Our target was the mycothiol-dependent maleylpyruvate isomerase metal-binding domain-containing protein from Streptosporangiales.

The target sequence: MTIDIREAYRRTLDDFGALVHRIRPEQWENKTPCVDWDVRALVNHVVGENRWAPELLAGRNVADLGDALDGDLLGDDPLKAFDTSAVAAAQAAGDERSLTCVVHLSFGDVRGEEYITELFADALIHTWDLARAIGADERLDPELVEACAAWFARAEEGYRQAGVIGEQQPVASGTDSQTRLLASWGRRS

The starting nanobody, numbered sequentially along its chain: QVQLVESGGGLVQAGGSLRLSCAASGIDFSLYRMAWYRQDPGKQRALVARIGIGGSTIYDDSVKGRFTISRDNAKNTVHLQMNSLKPEDTAVYYCNANGHGSFGNYWGQGTQVTVSS

Predicted complex (target, then binder):
Amino acid sequence: MTIDIREAYRRTLDDFGALVHRIRPEQWENKTPCVDWDVRALVNHVVGENRWAPELLAGRNVADLGDALDGDLLGDDPLKAFDTSAVAAAQAAGDERSLTCVVHLSFGDVRGEEYITELFADALIHTWDLARAIGADERLDPELVEACAAWFARAEEGYRQAGVIGEQQPVASGTDSQTRLLASWGRRS
Amino acid sequence: QVQLVESGGGLVQAGGSLRLSCAASGIDFSLYRMAWYRQDPGKQRALVARIGIGGSTIYDDSVKGRFTISRDNAKNTVHLQMNSLKPEDTAVYYCNANGHGSFGNYWGQGTQVTVSS
């Protein structure tokens, strides 16, 4: 990886946030490439991940929070909800001990570095989903795309077998890096 | 090996009831949000009901008051009680398990529900 994963995560949240701030009132109900989510649901999912990150990186168990972060996290001010949660998540991930801490997930324990890397990848793919849904520029930061692709090339098979990610989409040889990455995460761009 | 096995589907007349069940294995069931989704012919899957690890529930507006989701963590099962069934409830129903954080999203193979008019 050509950049620090904590920097990659923070930059990805910044890129997603720039798109959140561009959502027009009428676009919150737009469909996204995520078959289960309109724009509001997609942003709510990312806010949920942002709200979970400080708790899980602090060593909390999933059972400790229970349903506290289920449901609507956006409320009446989705932009503030995103911005507040993204700052907290990036700060938690940036703590010097976060790379080596034990994170207790539903399927088992992982090291914090692995958890942060997966948060980065999820947020990066969802940046494309949001850009598509609101008609914005779909080009992701090429450095972040490269970082995600390099990590995912090593990790992909294990996560598919565990059911963490969706089925891969086929692509032609010679396809650009972003299209290949998106296809690996089940997207047709 | 994670498995979600649905049962309880079938053919029922409008106004009738069905109880769907989903038995889960290979996961720490109490740490997963559980849900029922439906898929109509030619459409994407849509959420019908979800139950959190603490028991909170969310329902699609079209089923509120008619359907009830429940879970039994001791038996690793989730249920959907479907009352006052209508022909528009006809679909394939899927059990879903979703872990907190970025990981763990598992699906059953689905069970057909057909409501005759």

All structures and outcomes here were computed, and none was checked by experiment.

The first candidate made two swaps, G54K in CDR2 and S102R in CDR3. In this binder, the pair was predicted to boost binding. Lys54 kept glycine's backbone hydrogen bond to the target's Asp67 and added packing there and on Gly66. Where serine had only grazed the target, Arg102 lay against Phe107 and Tyr159, paired its positive charge with Glu114 and Glu118, and bonded to Glu118 through its backbone. Both swaps were carried forward.

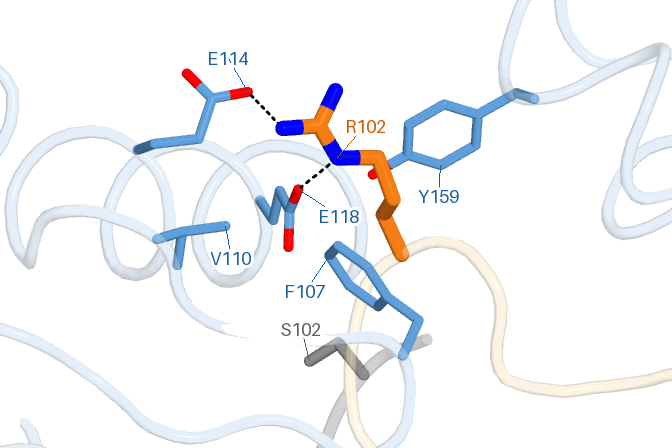
S102R, with the old binder laid onto the new pose: old side chain gray, new one orange, and target residues including Phe107, Glu114 and Glu118 blue. Each close-up shows one of several predicted models, with close polar atoms joined by dashes; only those that persist from model to model count as bonds in the text.

Next came G99L and H100I, both in CDR3. The prediction was that they left the binder holding the target far less tightly. Leu99 gained packing on the target's Ser106 and Phe107, and Ile100 still touched Trp52. But binder positions 100 and 31 lost their backbone hydrogen bonds to target Ser106, and the added hydrophobic contact apparently could not compensate.

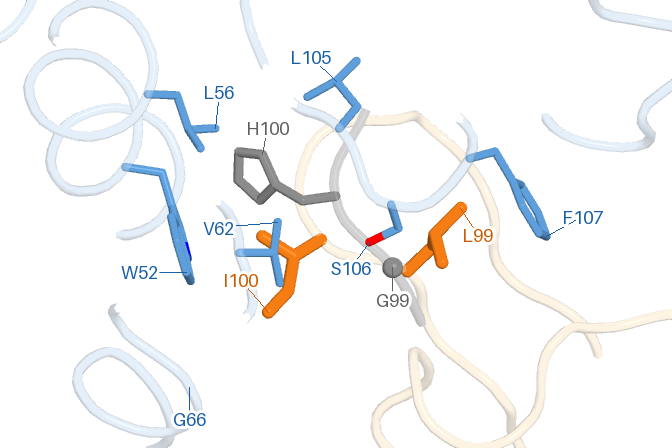
H100I and G99L, beside the target's Trp52, Val62, Ser106 and Phe107.

In the variant with K54G and I58E, both in CDR2, the modelled bond with the target was about as strong as in the best design so far. Gly54 gave up lysine's packing but kept the backbone bond to target Asp67. Ile58 had only brushed the target's Gly71, and Glu58 found no steady partner. Neither side chain seemed to matter much, and the swaps were not kept.

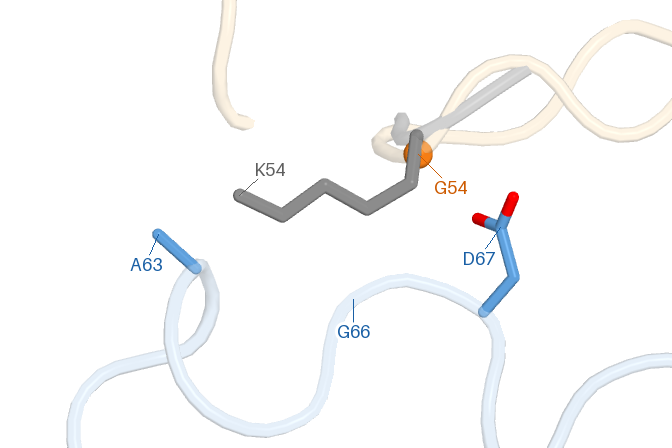
K54G, beside the target's Ala63, Gly66 and Asp67.

Then K54G was paired with R102G in CDR3. In the model, this variant seemed to bind about as strongly as the best design so far, which stayed in place. Arginine's packing and salt bridges vanished, yet Gly102 retained the backbone hydrogen bond to target Glu118. The original serine had lacked that bond, so perhaps the earlier gain owed more to backbone placement than to charge.

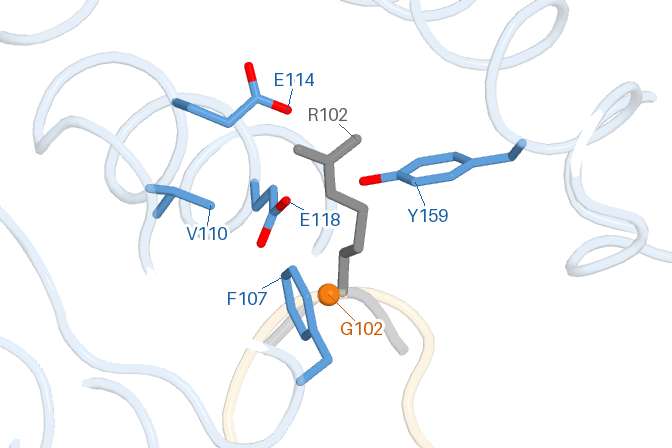
R102G, with the target's Phe107, Glu114, Glu118 and Tyr159.

In the candidate combining K54G with the CDR3 swaps G101L and R102S, predicted recognition of the target was poorer than in the best design so far. Leu101 reached the target's Glu49, Tyr115 and Leu119, and Ser102 bonded to Asp122. However, the salt bridges and backbone bond of binder position 102 disappeared, as did the bond joining the backbones of binder His100 and target Ser106. Since this candidate also undid both earlier swaps, leucine could not be singled out for blame.

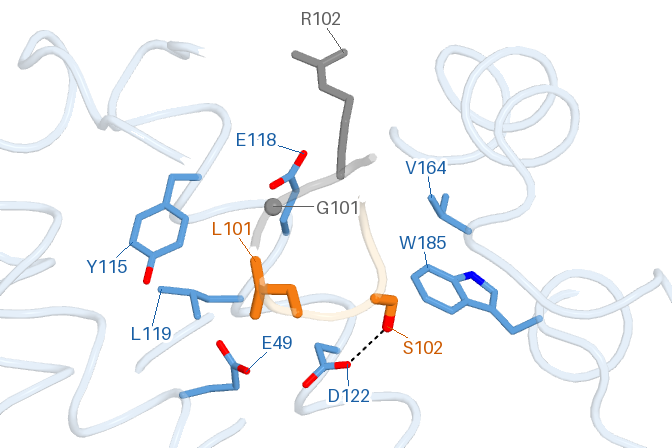
R102S and G101L, with the old binder laid onto the new pose, near the target's Glu49, Glu118 and Asp122.

Another candidate carried L31I in CDR1 with G99E and R102N in CDR3. In this binder, the swaps sharply reduced predicted binding. The model could not place it reliably, so there were no new contacts to explain why. Previously, the binder's Leu31 and Gly99 had both sat by target Ser106, while Arg102 had engaged the target's glutamates.

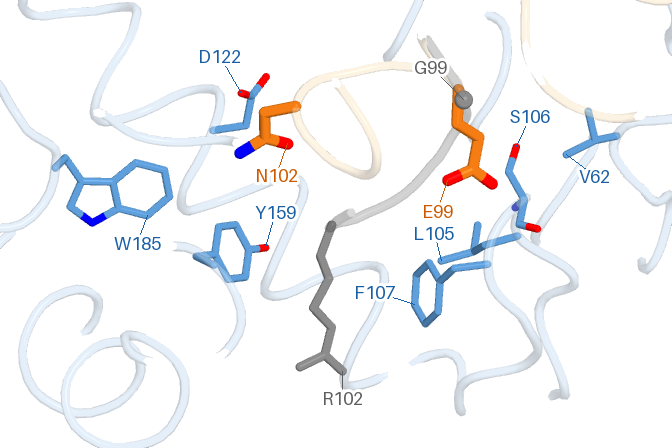
R102N and G99E, with the variant laid onto the earlier design's pose, near the target's Ser106, Phe107 and Asp122.

H100Q, F103L and N105Y all fell within CDR3. Probably, going by the model, they left the binder gripping the target more tightly. Gln100 preserved histidine's backbone bonds to target Ser106, while its amide added hydrogen bonds to Glu49 and Trp52. Leu103 kept only the target's Tyr159 among phenylalanine's packing partners, and Tyr105, like asparagine, merely skimmed the surface. The new hydrogen bonds offered a plausible explanation, though no swap was tested alone. All three were carried forward.

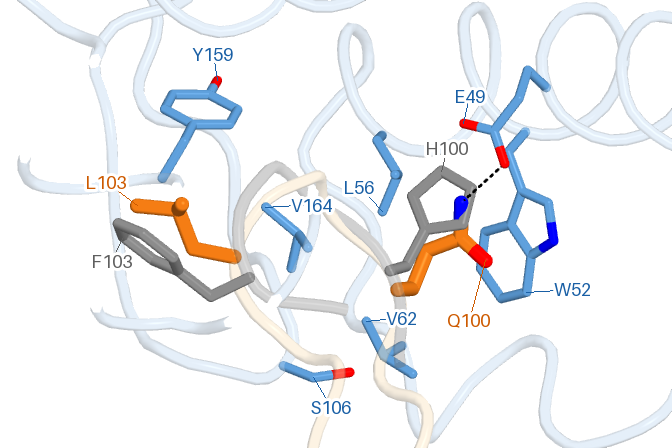
H100Q and F103L, with the target's Glu49, Trp52, Ser106 and Tyr159.

In the variant with Y32V, T57I and N98H, one in each CDR, the computed bond with the target was stronger than in the best design so far. Tyr32 had rested on target Ser106; the smaller Val32 met Phe107 instead, as did the binder's Ile27, giving that aromatic ring hydrophobic company. Position 57 still had no steady contact, and His98 just reached the target's His45 and Glu49. Framework Tyr37 and Gln44 also gained contacts with the target's Asp36 and Cys34, so the benefit may have been spread widely. These swaps were kept too.

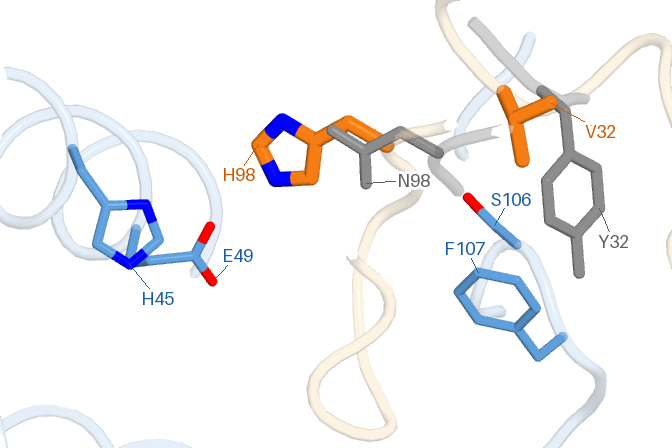
Y32V and N98H, with the target's His45, Glu49, Ser106 and Phe107.

K54G then returned alongside Y105W and Y106R in CDR3. This variant appeared, in the prediction, to bind far less strongly than the best design so far. In that design, Tyr105 had settled against the target's Asp36 and Trp37, hydrogen bonding to the aspartate. Trp105 kept only the Trp37 contact, Arg106 lost tyrosine's contact with target Gly163, and framework Tyr37 and Gln44 lost contacts along the Asp36 loop. Because K54G had been tolerated earlier, replacing the tyrosines was the likelier cause.

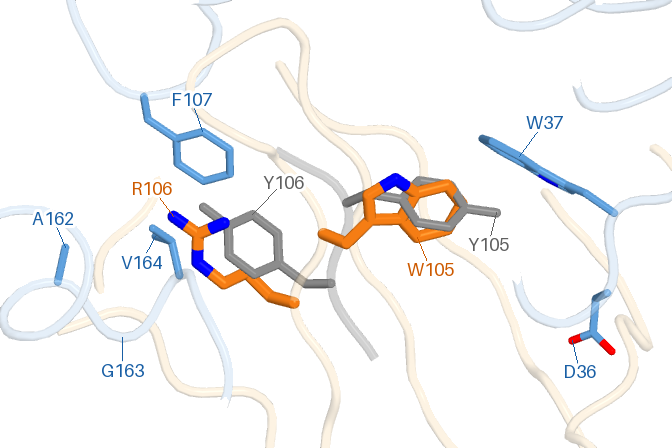
Y106R and Y105W, with the target's Asp36, Trp37, Phe107 and Val164.

With S56N in CDR2 and L103I and Y106G in CDR3, modelled recognition of the target was poorer than in the best design so far. Asn56 lost serine's side-chain hydrogen bond to target Asp67. Leu103 had by now nestled among the target's Asp122, Tyr159, Val164 and Trp185, whereas isoleucine, branched closer to the backbone, hardly made contact. Gly106 surrendered tyrosine's packing on target Phe107 and Val164. Any of these losses could have contributed.

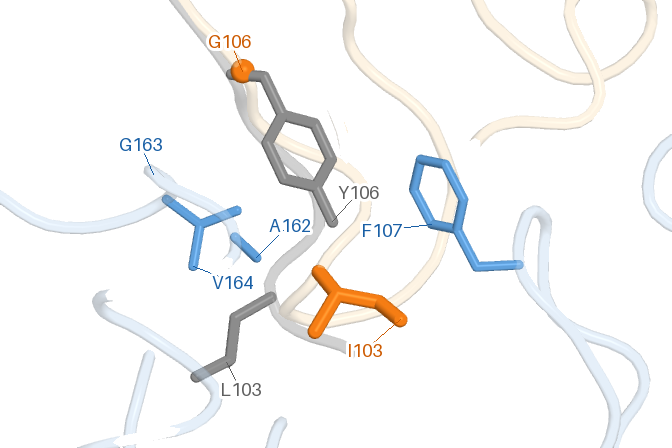
L103I and Y106G, with the old binder laid onto the new pose, near the target's Phe107, Gly163 and Val164.

In the next binder, G55I in CDR2 and G101D in CDR3 greatly reduced expected binding. Gly55 had bonded through its backbone to target Asp67, and Gly101 had lain close to target Glu118. An aspartate might have been repelled there, or either loop might have needed glycine's flexibility, but without a trustworthy pose these remained guesses.

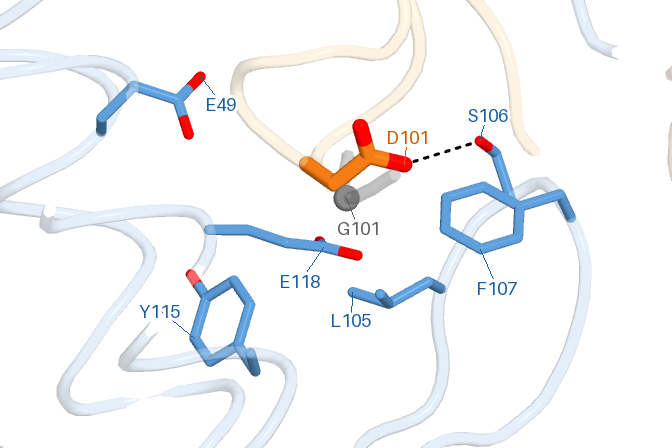
G101D, among the target's Glu49, Phe107, Tyr115 and Glu118.

S56Y in CDR2 and Y105A in CDR3 probably left the binder attached less tightly, according to the model. Tyr56 spread onto the target's Asp70 and Gly71 but lacked serine's side-chain bond to Asp67. Ala105 could not replace tyrosine's hold on target Asp36 and Trp37, and framework Gln44 lost hydrogen bonds to that same loop. Extra packing seemed a poor trade for those polar contacts.

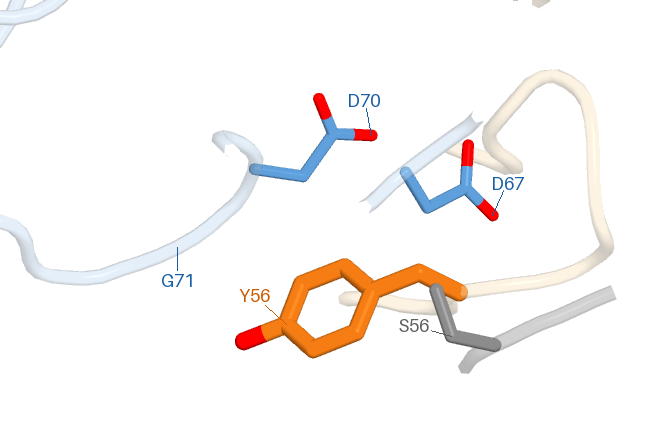
S56Y, beside the target's Asp67, Asp70 and Gly71.

In the variant with S56V in CDR2 and Q100V and L103N in CDR3, the predicted bond with the target was much weaker than in the best design so far. Val56 had no hydroxyl to offer target Asp67. Val100 still leaned on the target's Trp52 and Val62 but lost the backbone-to-backbone bond with Ser106. Polar Asn103 left leucine's largely hydrophobic site for target Phe107. Framework contacts also thinned, so the damage may have had several sources.

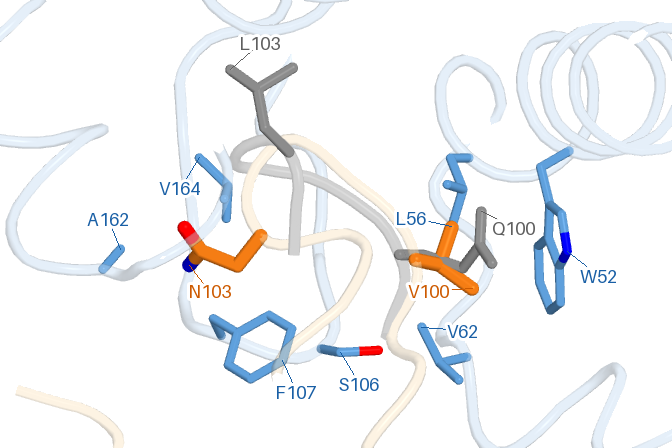
Q100V and L103N, with the target's Trp52, Val62, Ser106 and Phe107.

The candidate with I53P in CDR2 and Q100H and R102T in CDR3 seemed, by computation, to bind far less strongly than the best design so far. No dependable pose emerged, leaving the cause open. The replaced residues had made backbone hydrogen bonds to the target's Asp67, Ser106 and Glu118, respectively. Proline, which is rigid and lacks a backbone NH, may have disturbed the first of these.

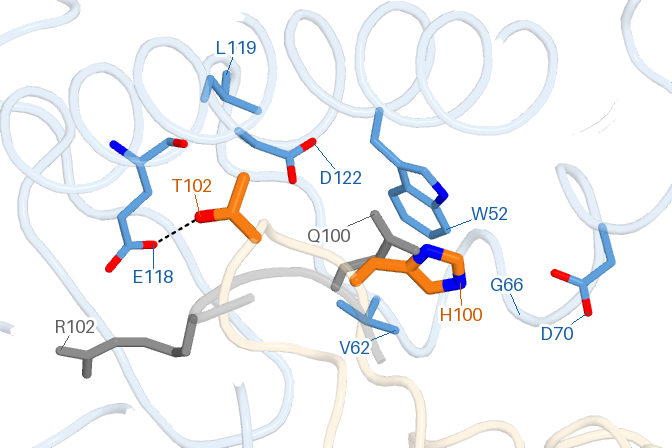
Q100H and R102T, with the target's Trp52, Val62, Glu118 and Asp122.

In the variant with L31K, S56R and G104R, one in each CDR, predicted recognition was far poorer than in the best design so far. Lys31 preserved leucine's contacts with target Ser106. Arg56 traded serine's side-chain bond to target Asp67 for one to the backbone of Asp70. Arg104, replacing a glycine that made little contact, formed salt bridges with the target's Glu49 and Asp122. Meanwhile, binder Tyr105 let go of target Asp36, suggesting that accommodating the long side chains cost more than their charges returned.

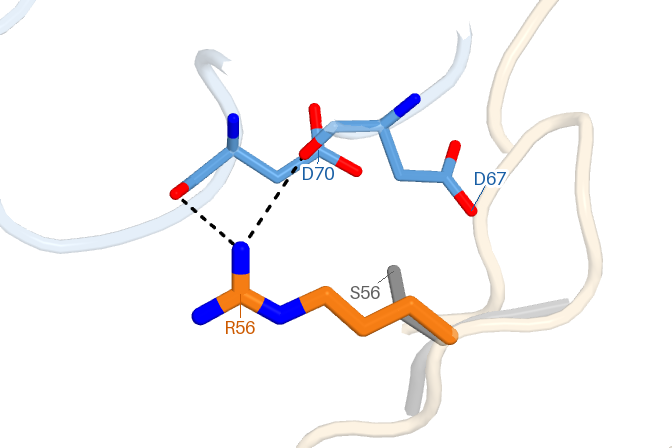
S56R, beside the target's Asp67 and Asp70.

The best design overall therefore carried Y32V, G54K, T57I, N98H, H100Q, S102R, F103L and N105Y. Its interface was modelled with confidence, and it was predicted to bind far better than the starting nanobody.

Its sequence: QVQLVESGGGLVQAGGSLRLSCAASGIDFSLVRMAWYRQDPGKQRALVARIGIKGSIIYDDSVKGRFTISRDNAKNTVHLQMNSLKPEDTAVYYCNAHGQGRLGYYWGQGTQVTVSS

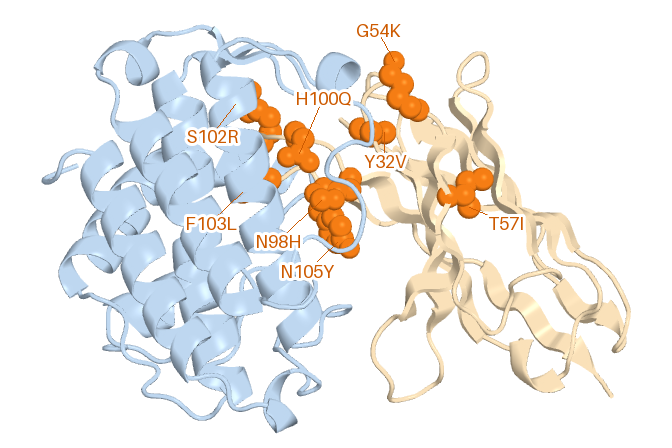
The whole final complex, with the target pale blue, the binder pale orange and side chains that differ from the start as orange spheres.

So what did this target want from a binder? The predictions favored backbone hydrogen bonds: from binder positions 53 to 56 to target Asp67, from 31 and 100 to Ser106, and from 102 to Glu118. Around these, they favored a small hydroxyl side chain at 56, glutamine at 100 against target Trp52, and arginine or glycine at 102. Hydrophobic binder residues Ile27, Val32 and Tyr106 surrounded target Phe107, while leucine at 103 fitted beside Tyr159 and Val164. Tyrosine at 105 joined framework Tyr37, Gln44, Arg45 and Trp107 in holding the target's Asp36 loop, and binder Arg33, never varied, paired with target Asp70.

The predictions tolerated glycine at 54 and glutamate at 58. They went against candidates that replaced the binder's Ser56, Leu103, Tyr105 or Tyr106, put valine or isoleucine at 100, or enlarged the glycines at 55, 99, 101 or 104, although those swaps always came with others. Even on this acidic surface, they favored preserving the existing hydrogen bonds and packing over simply adding positive charge.